# Tuning a minibinder against an HPt domain-containing protein

The target was an HPt domain-containing protein.

Target sequence: MEQHYKLIRVRELADNDEEFVATLVGAFLEEVPEDAERLKKAVADKNYFEAYQAAHKMKPTIDLFELGVLDILIEVQDWGKFEKKEMDITNQLHTVLTAVENTVNEMKLDFNL

Starting binder sequence: EDAIEEIIELLRSGGNRPPSFIAFRFLQFLYELKKKNKKFKNDEKVKEIIEEIREAIKEFVKEKSKEIFEAIIELFRELKEELQ

The predicted pose of the binder on its target:
Amino acid sequence: MEQHYKLIRVRELADNDEEFVATLVGAFLEEVPEDAERLKKAVADKNYFEAYQAAHKMKPTIDLFELGVLDILIEVQDWGKFEKKEMDITNQLHTVLTAVENTVNEMKLDFNL
Amino acid sequence: EDAIEEIIELLRSGGNRPPSFIAFRFLQFLYELKKKNKKFKNDEKVKEIIEEIREAIKEFVKEKSKEIFEAIIELFRELKEELQ
Repeated sequence: MEQHYKLIRVRELADNDEEFVATLVGAFLEEVPEDAERLKKAVADKNYFEAYQAAHKMKPTIDLFELGVLDILIEVQDWGKFEKKEMDITNQLHTVLTAVENTVNEMKLDFNL
Repeated sequence: EDAIEEIIELLRSGGNRPPSFIAFRFLQFLYELKKKNKKFKNDEKVKEIIEEIREAIKEFVKEKSKEIFEAIIELFRELKEELQ
């Protein structure tokens, strides 16, 4: 059930073509967990450029599937983009990673994967 | 409008970006256009172009083709002309 993500926008854009919706969910599952791991590692290593790139890549999917953490993801992105050395981004990162993990698990259940 | 051209230029500059990122960016842009423009509901030519864009994006996610990417760009340009 869509507790951690929503398909409303995706279905509207796909004109309720369920094959297309499933293809987009598959793309999420294939790419977003890798992006989240890249982001996690980049923050841990204080690799600001890598954190920026990973967060930036994640934005369209986080937005379209409405995970509810786009503003927080942007904070992590800006931490990397502007090299905010004095900012502790740990809570924001955890929130984004948790949202991604919960969404992945729910998508797998919803689509019998 | 100017937003359409910015998206096209950003996507072209990305070059070898992963197809899923590009496809989601196209869909995000399409959603914003739908929200701002009533022709999405009332104009048959606009509806036809949107259907073509949607099918091309679906194929782009599956195929990772530069040729499909370019077709999507041209379809967005055609859409821009119809929305003026």

All structures here were computed, and each binding outcome is a prediction drawn from a modelled interface rather than a measurement.

## Helices 2 and 4 of the binding face

The first mutant, R54S+K58M, changed helix 4 of the binder. R54 had rested against target A14, D15 and F20, while K58 had formed salt bridges with target D17 and E19 and also touched F20. Predicted affinity decreased sharply from that of the starting design, which remained the baseline. The mutant could not be placed reliably on the target, but removing two positive charges beside an acidic patch was a plausible cause.

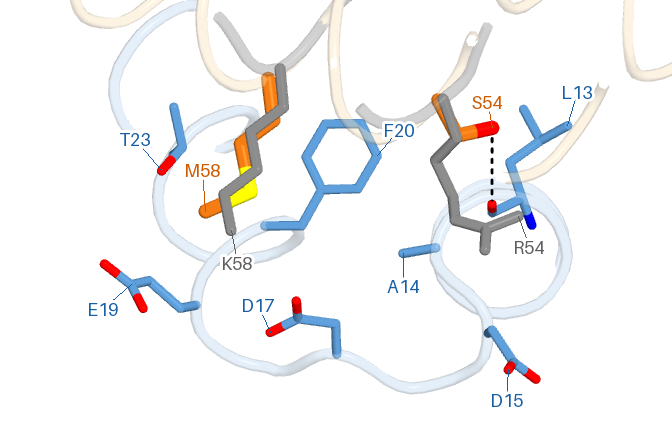
R54S+K58M near target D15, D17, E19 and F20, with old side chains in gray, new ones in orange and target residues in blue. Each close-up shows one of several predicted models, with close polar atoms joined by dashes; the text follows the consensus of the predictions, so the two can differ.

In F24H+R54L, the same arginine was replaced along with binder F24, a helix 2 residue that lay among target L24, A27, T61, L64 and F65. Predicted binding was greatly reduced. No trustworthy pose emerged. Polar histidine probably suited this largely hydrophobic patch less than phenylalanine, though either substitution could have been responsible.

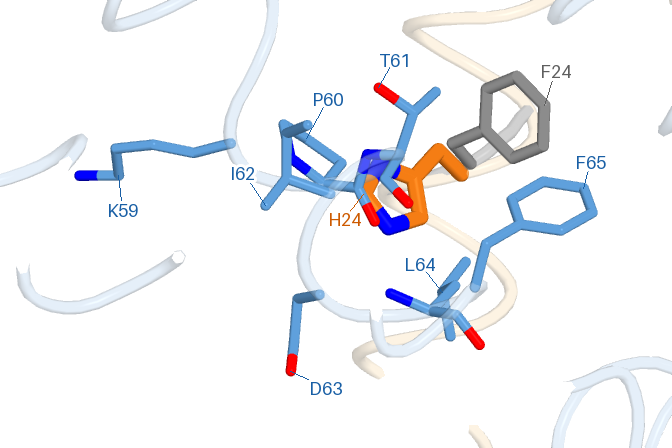
F24H, overlaid on the baseline pose, near target T61, L64 and F65.

Q28E+R54N paired another replacement of R54 with one of binder Q28, which had touched target P60 and L64 and hydrogen-bonded to D63. The pair was expected to hurt binding. Its contacts were uncertain, but glutamate may have been repelled by target D63, and asparagine lacked the reach and charge of arginine.

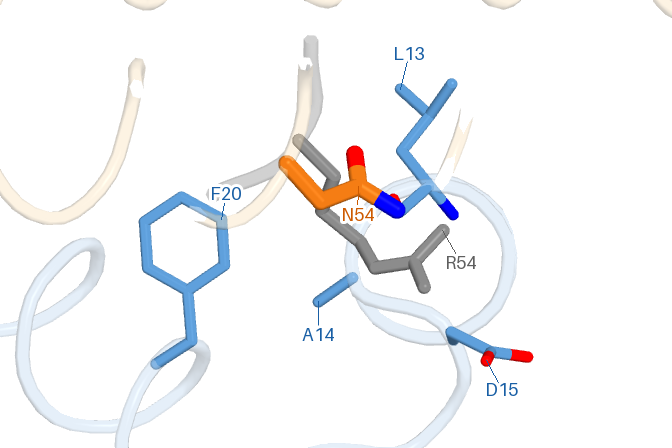
R54N beside target L13, A14, D15 and F20.

Next came L27K+K58F. Binder L27 had leaned on target L13 and L24, and K58 had paired with target D17 and E19. Predicted affinity fell steeply, and the binding position was unresolved. Likely costs included putting a charge against hydrophobic side chains and taking one away from acidic partners.

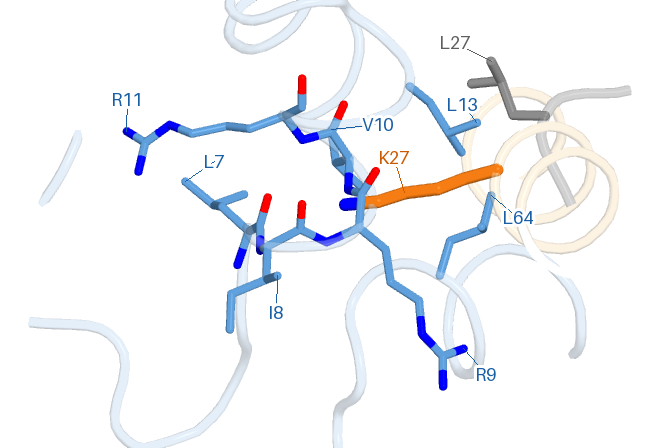
L27K, overlaid on the baseline pose, near target V10, L13 and L64.

## Positions outside the contact surface

A3K altered a position on binder helix 1 that had no lasting contact with the target. Predicted binding was essentially unchanged. The lysine found no partner either, so its charge probably lay too far away to matter, and it was not kept.

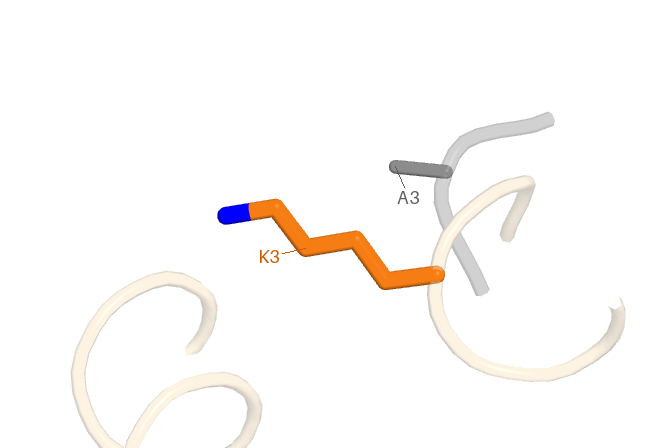
A3K, with the earlier binder overlaid on the new pose and no target residue close enough to draw.

K47R exchanged one positive residue for another at a helix 4 site that also lacked steady target contacts. It was expected neither to help nor to hurt. Arginine likewise stayed clear of the target, and the baseline was retained.

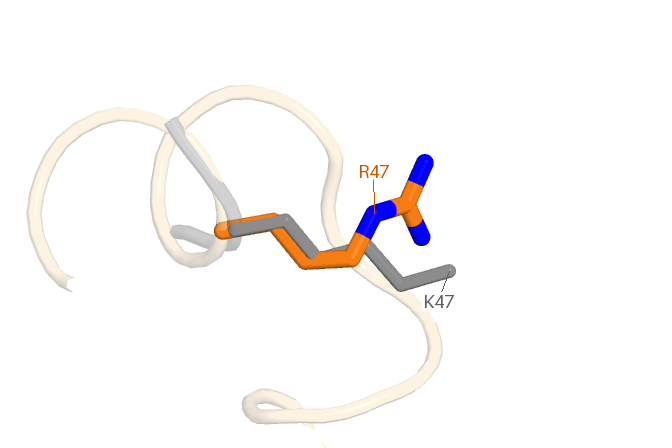
K47R, with no target residue near enough to show.

## Around target P60, L13 and the acidic loop

Q28K+R54Y replaced the binder glutamine bonded to target D63 and the arginine lying against target A14, D15 and F20. Predicted affinity decreased. Lysine might in principle have paired with D63, but there was no dependable pose to support this. Tyrosine preserved bulk at position 54, so the missing charge may have mattered.

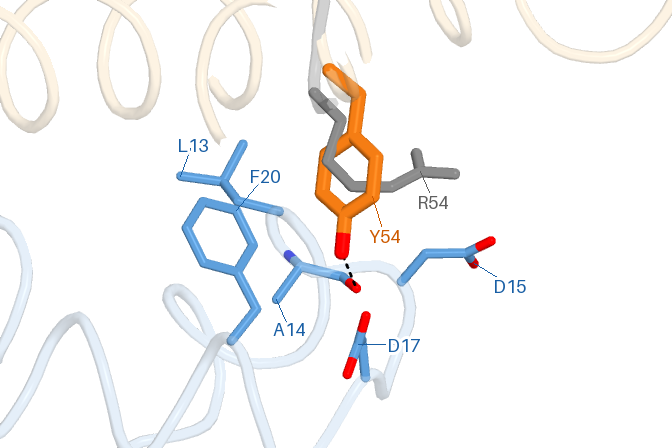
R54Y near target A14, D15, D17 and F20.

F21W+R25L changed two residues on binder helix 2: F21, which lay against target K57 and P60, and R25, which only grazed P60. Predicted binding stayed about level. W21 touched target K57 and made a backbone hydrogen bond with E31, and L25 settled against P60. Binder L27 also reached target L64, while binder K58 stopped leaning on target E19. These gains and losses may have cancelled, and neither substitution was kept.

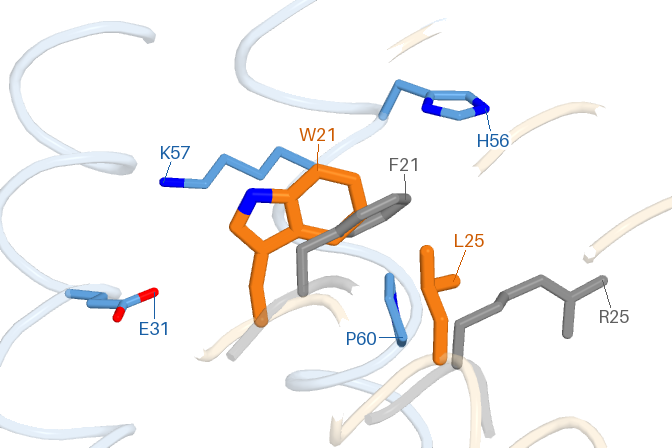
F21W+R25L with target E31, H56, K57 and P60.

Y31V+R54E removed a binder tyrosine that rested on target R9 and L13 and reversed the charge next to target D15. A large decrease in predicted affinity followed. The complex could not be modelled with confidence, but glutamate would plausibly repel the acidic loop, and valine would cover less surface than the aromatic ring.

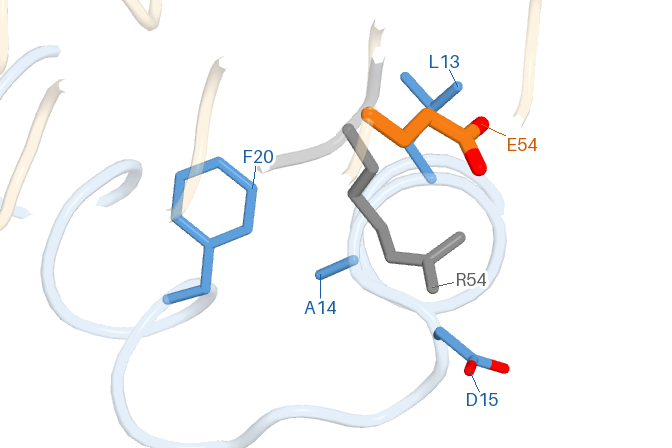
R54E beside target L13, A14, D15 and F20.

R25N+K58L neutralized two binder residues, one brushing target P60 and the other bridging to target D17 and E19. Predicted binding was reduced, with no clear pose to inspect. Since R25 had already been replaced in one mutant without a net penalty, losing the K58 salt bridges was the likelier explanation.

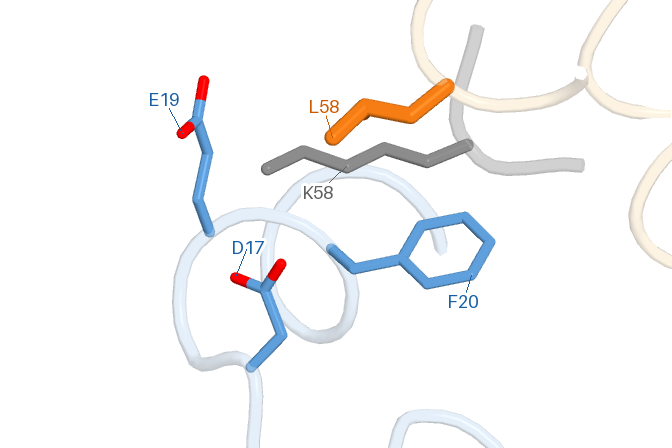
K58L near target D17, E19 and F20.

L27F+Q28V altered neighbours on helix 2. L27 had contacted target L13 and L24, and Q28 had contacted target P60, D63 and L64. Predicted affinity increased, and this mutant became the baseline. F27 spread across target V10, L13, A14, F20, L24 and L64, while V28 retained only P60.

The binder also shifted. Its F24 gained target F28 and E31, its F21 moved from target K57 and P60 to E31, and its S20 lost a hydrogen bond to E31. The larger ring at position 27 probably filled the hydrophobic surface better, although its effect was not separated from that of Q28V.

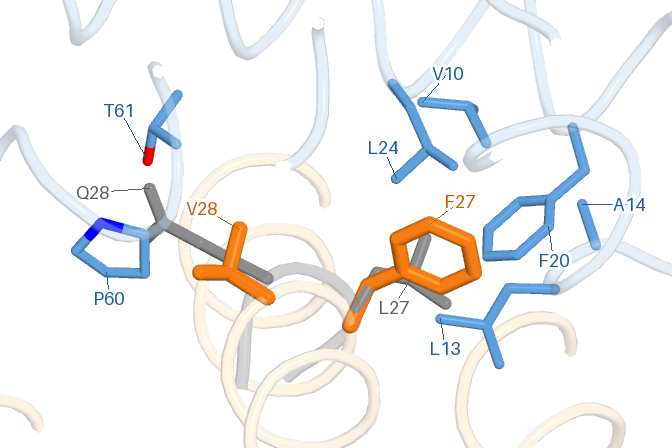
L27F+Q28V, with the earlier binder overlaid on the new pose, among target V10, L13, A14, F20, L24 and P60.

V28M+Y31D was built on this baseline, where binder V28 touched target P60, and Y31 hydrogen-bonded to target R9 and D63 and lay against L64. The combination was expected to hurt binding badly. Its placement remained uncertain. Aspartate was probably too short to replace the tyrosine's contacts and may have repelled D63, while methionine may have crowded the site.

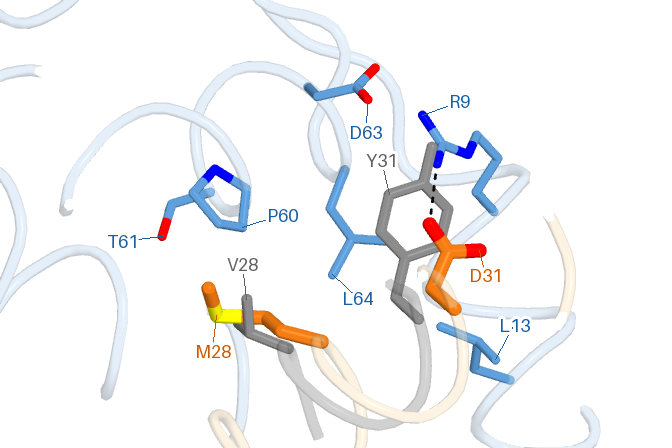
V28M+Y31D near target R9, L13, P60, D63 and L64.

## Along helix 2 and across to target F20

S13A+F21R combined a helix 1 position that had no steady target contact with the binder phenylalanine now resting on target E31. Predicted binding was improved, and both substitutions were carried forward. A13 remained out of contact, whereas R21 lay along target E30 and E31 and formed salt bridges with E31 and E34. Binder K35 gained contact with target D63, and binder R25 lost a salt bridge to target E31. A positive side chain probably suited this cluster of glutamates better than a nonpolar ring, though F21R was not tested alone.

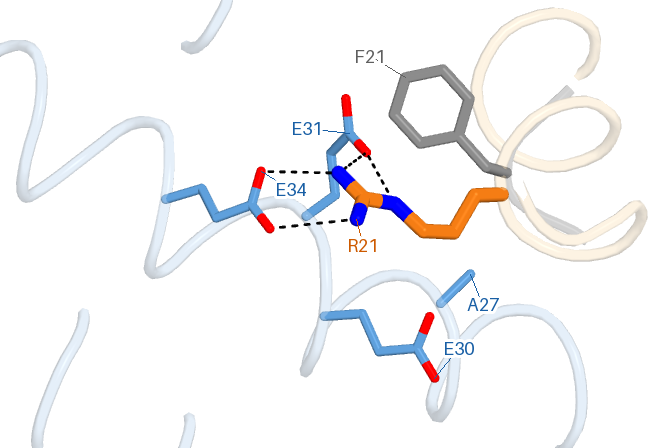
F21R beside target A27, E30, E31 and E34.

In P19T+R25K, the binder's proline had made no stable contact, and its arginine had lain against the similarly charged target K57. Predicted affinity went down. T19 found no partner, and K25 formed a salt bridge with target E31 while staying near K57. These contacts did not explain the decrease, a reminder that an added salt bridge need not improve a prediction.

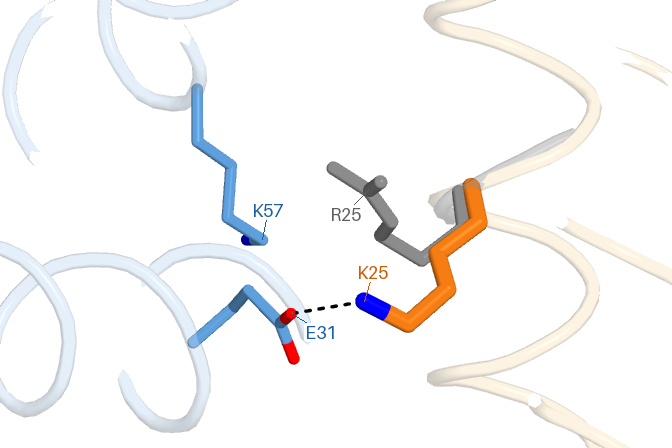
R25K with target E31 and K57.

K35H+K58Y replaced two binder lysines. K35 had formed a salt bridge with target D63, and K58 had formed one with target D17 while touching F20. Predicted binding was strongly reduced. H35 made no lasting contact, and Y58 stayed on F20 but offered D17 only a hydrogen bond. Binder V61 gained target F20, while binder F27 lost target L64. Giving up both charge pairs was the likely cost.

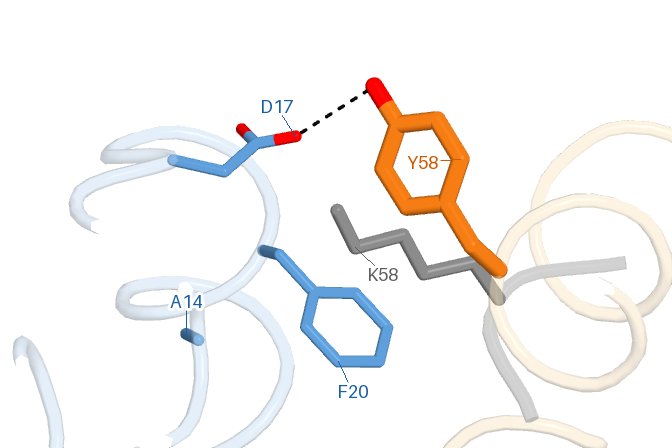
K58Y near target A14, D17 and F20.

F24H+Y31L changed two aromatic residues of the binder. F24 had sat among target L24, A27, F28, E31, T61 and F65, and Y31 had hydrogen-bonded to target R9 and D63 while touching L13 and L64. Predicted affinity dropped far below the baseline's. No reliable arrangement was found, but histidine probably matched the hydrophobic patch poorly, and leucine's side chain could not supply the tyrosine's hydrogen bonds.

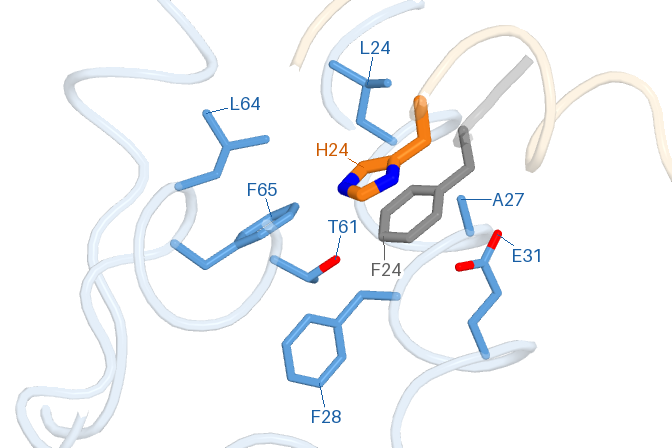
F24H among target L24, A27, F28, T61 and F65.

I57L was a single substitution on binder helix 4, where isoleucine had rested against target F20. It was expected to help binding and was kept. Leucine touched the same residue, so the contacts alone did not account for the gain. Its different branching may have fitted the ring better, or its greater preference for helices may have steadied helix 4.

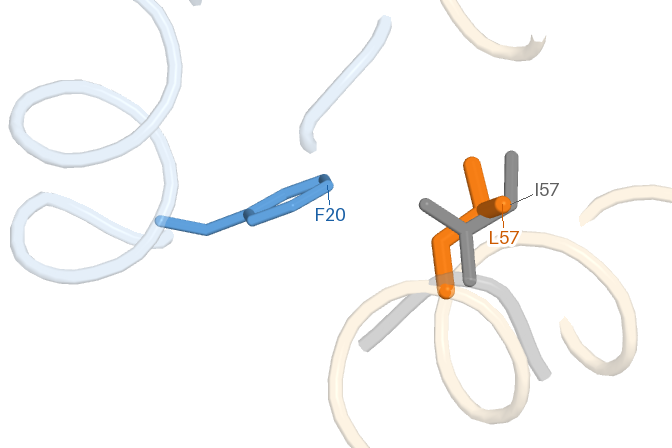
I57L against target F20.

## The whole interface

The best design overall carried S13A+F21R+L27F+Q28V+I57L. Its interface was modelled with confidence, and predicted binding was greatly improved over the start.

Final binder sequence: EDAIEEIIELLRAGGNRPPSRIAFRFFVFLYELKKKNKKFKNDEKVKEIIEEIREALKEFVKEKSKEIFEAIIELFRELKEELQ

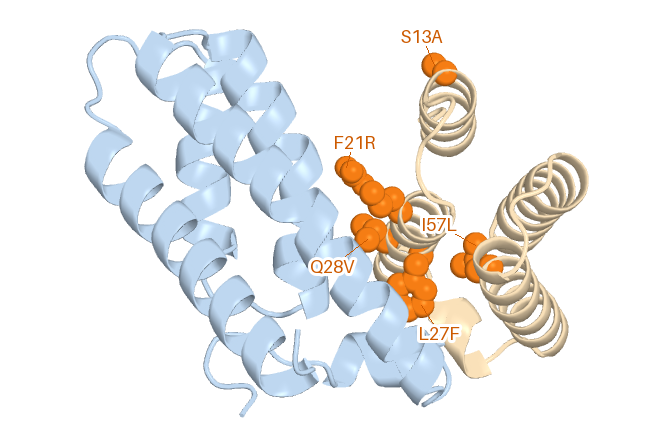
The final complex, with the target in pale blue, the binder in pale orange and side chains that differ from the start as orange spheres.

The predictions favored a hydrophobic centre, with aromatic binder residues F24 and F27 covering the surface around target L13, F20, L24, L64 and F65. Smaller nonpolar residues flanked them: V28 on target P60, L57 on target F20 and V61 on target T23. Binder Y31 supplied both a ring for packing and hydrogen bonds to target R9 and D63.

Around that centre, the predictions favored long, positive side chains facing the target's acids: R21 toward E31 and E34, K35 toward D63, R54 beside D15, and K58 toward D17. They disfavored mutants that put polar or charged residues at binder positions 24 or 27, shrank Y31, or replaced K35, R54 or K58, although each of these warnings came from paired substitutions. The single substitutions away from the interface offered no predicted gain.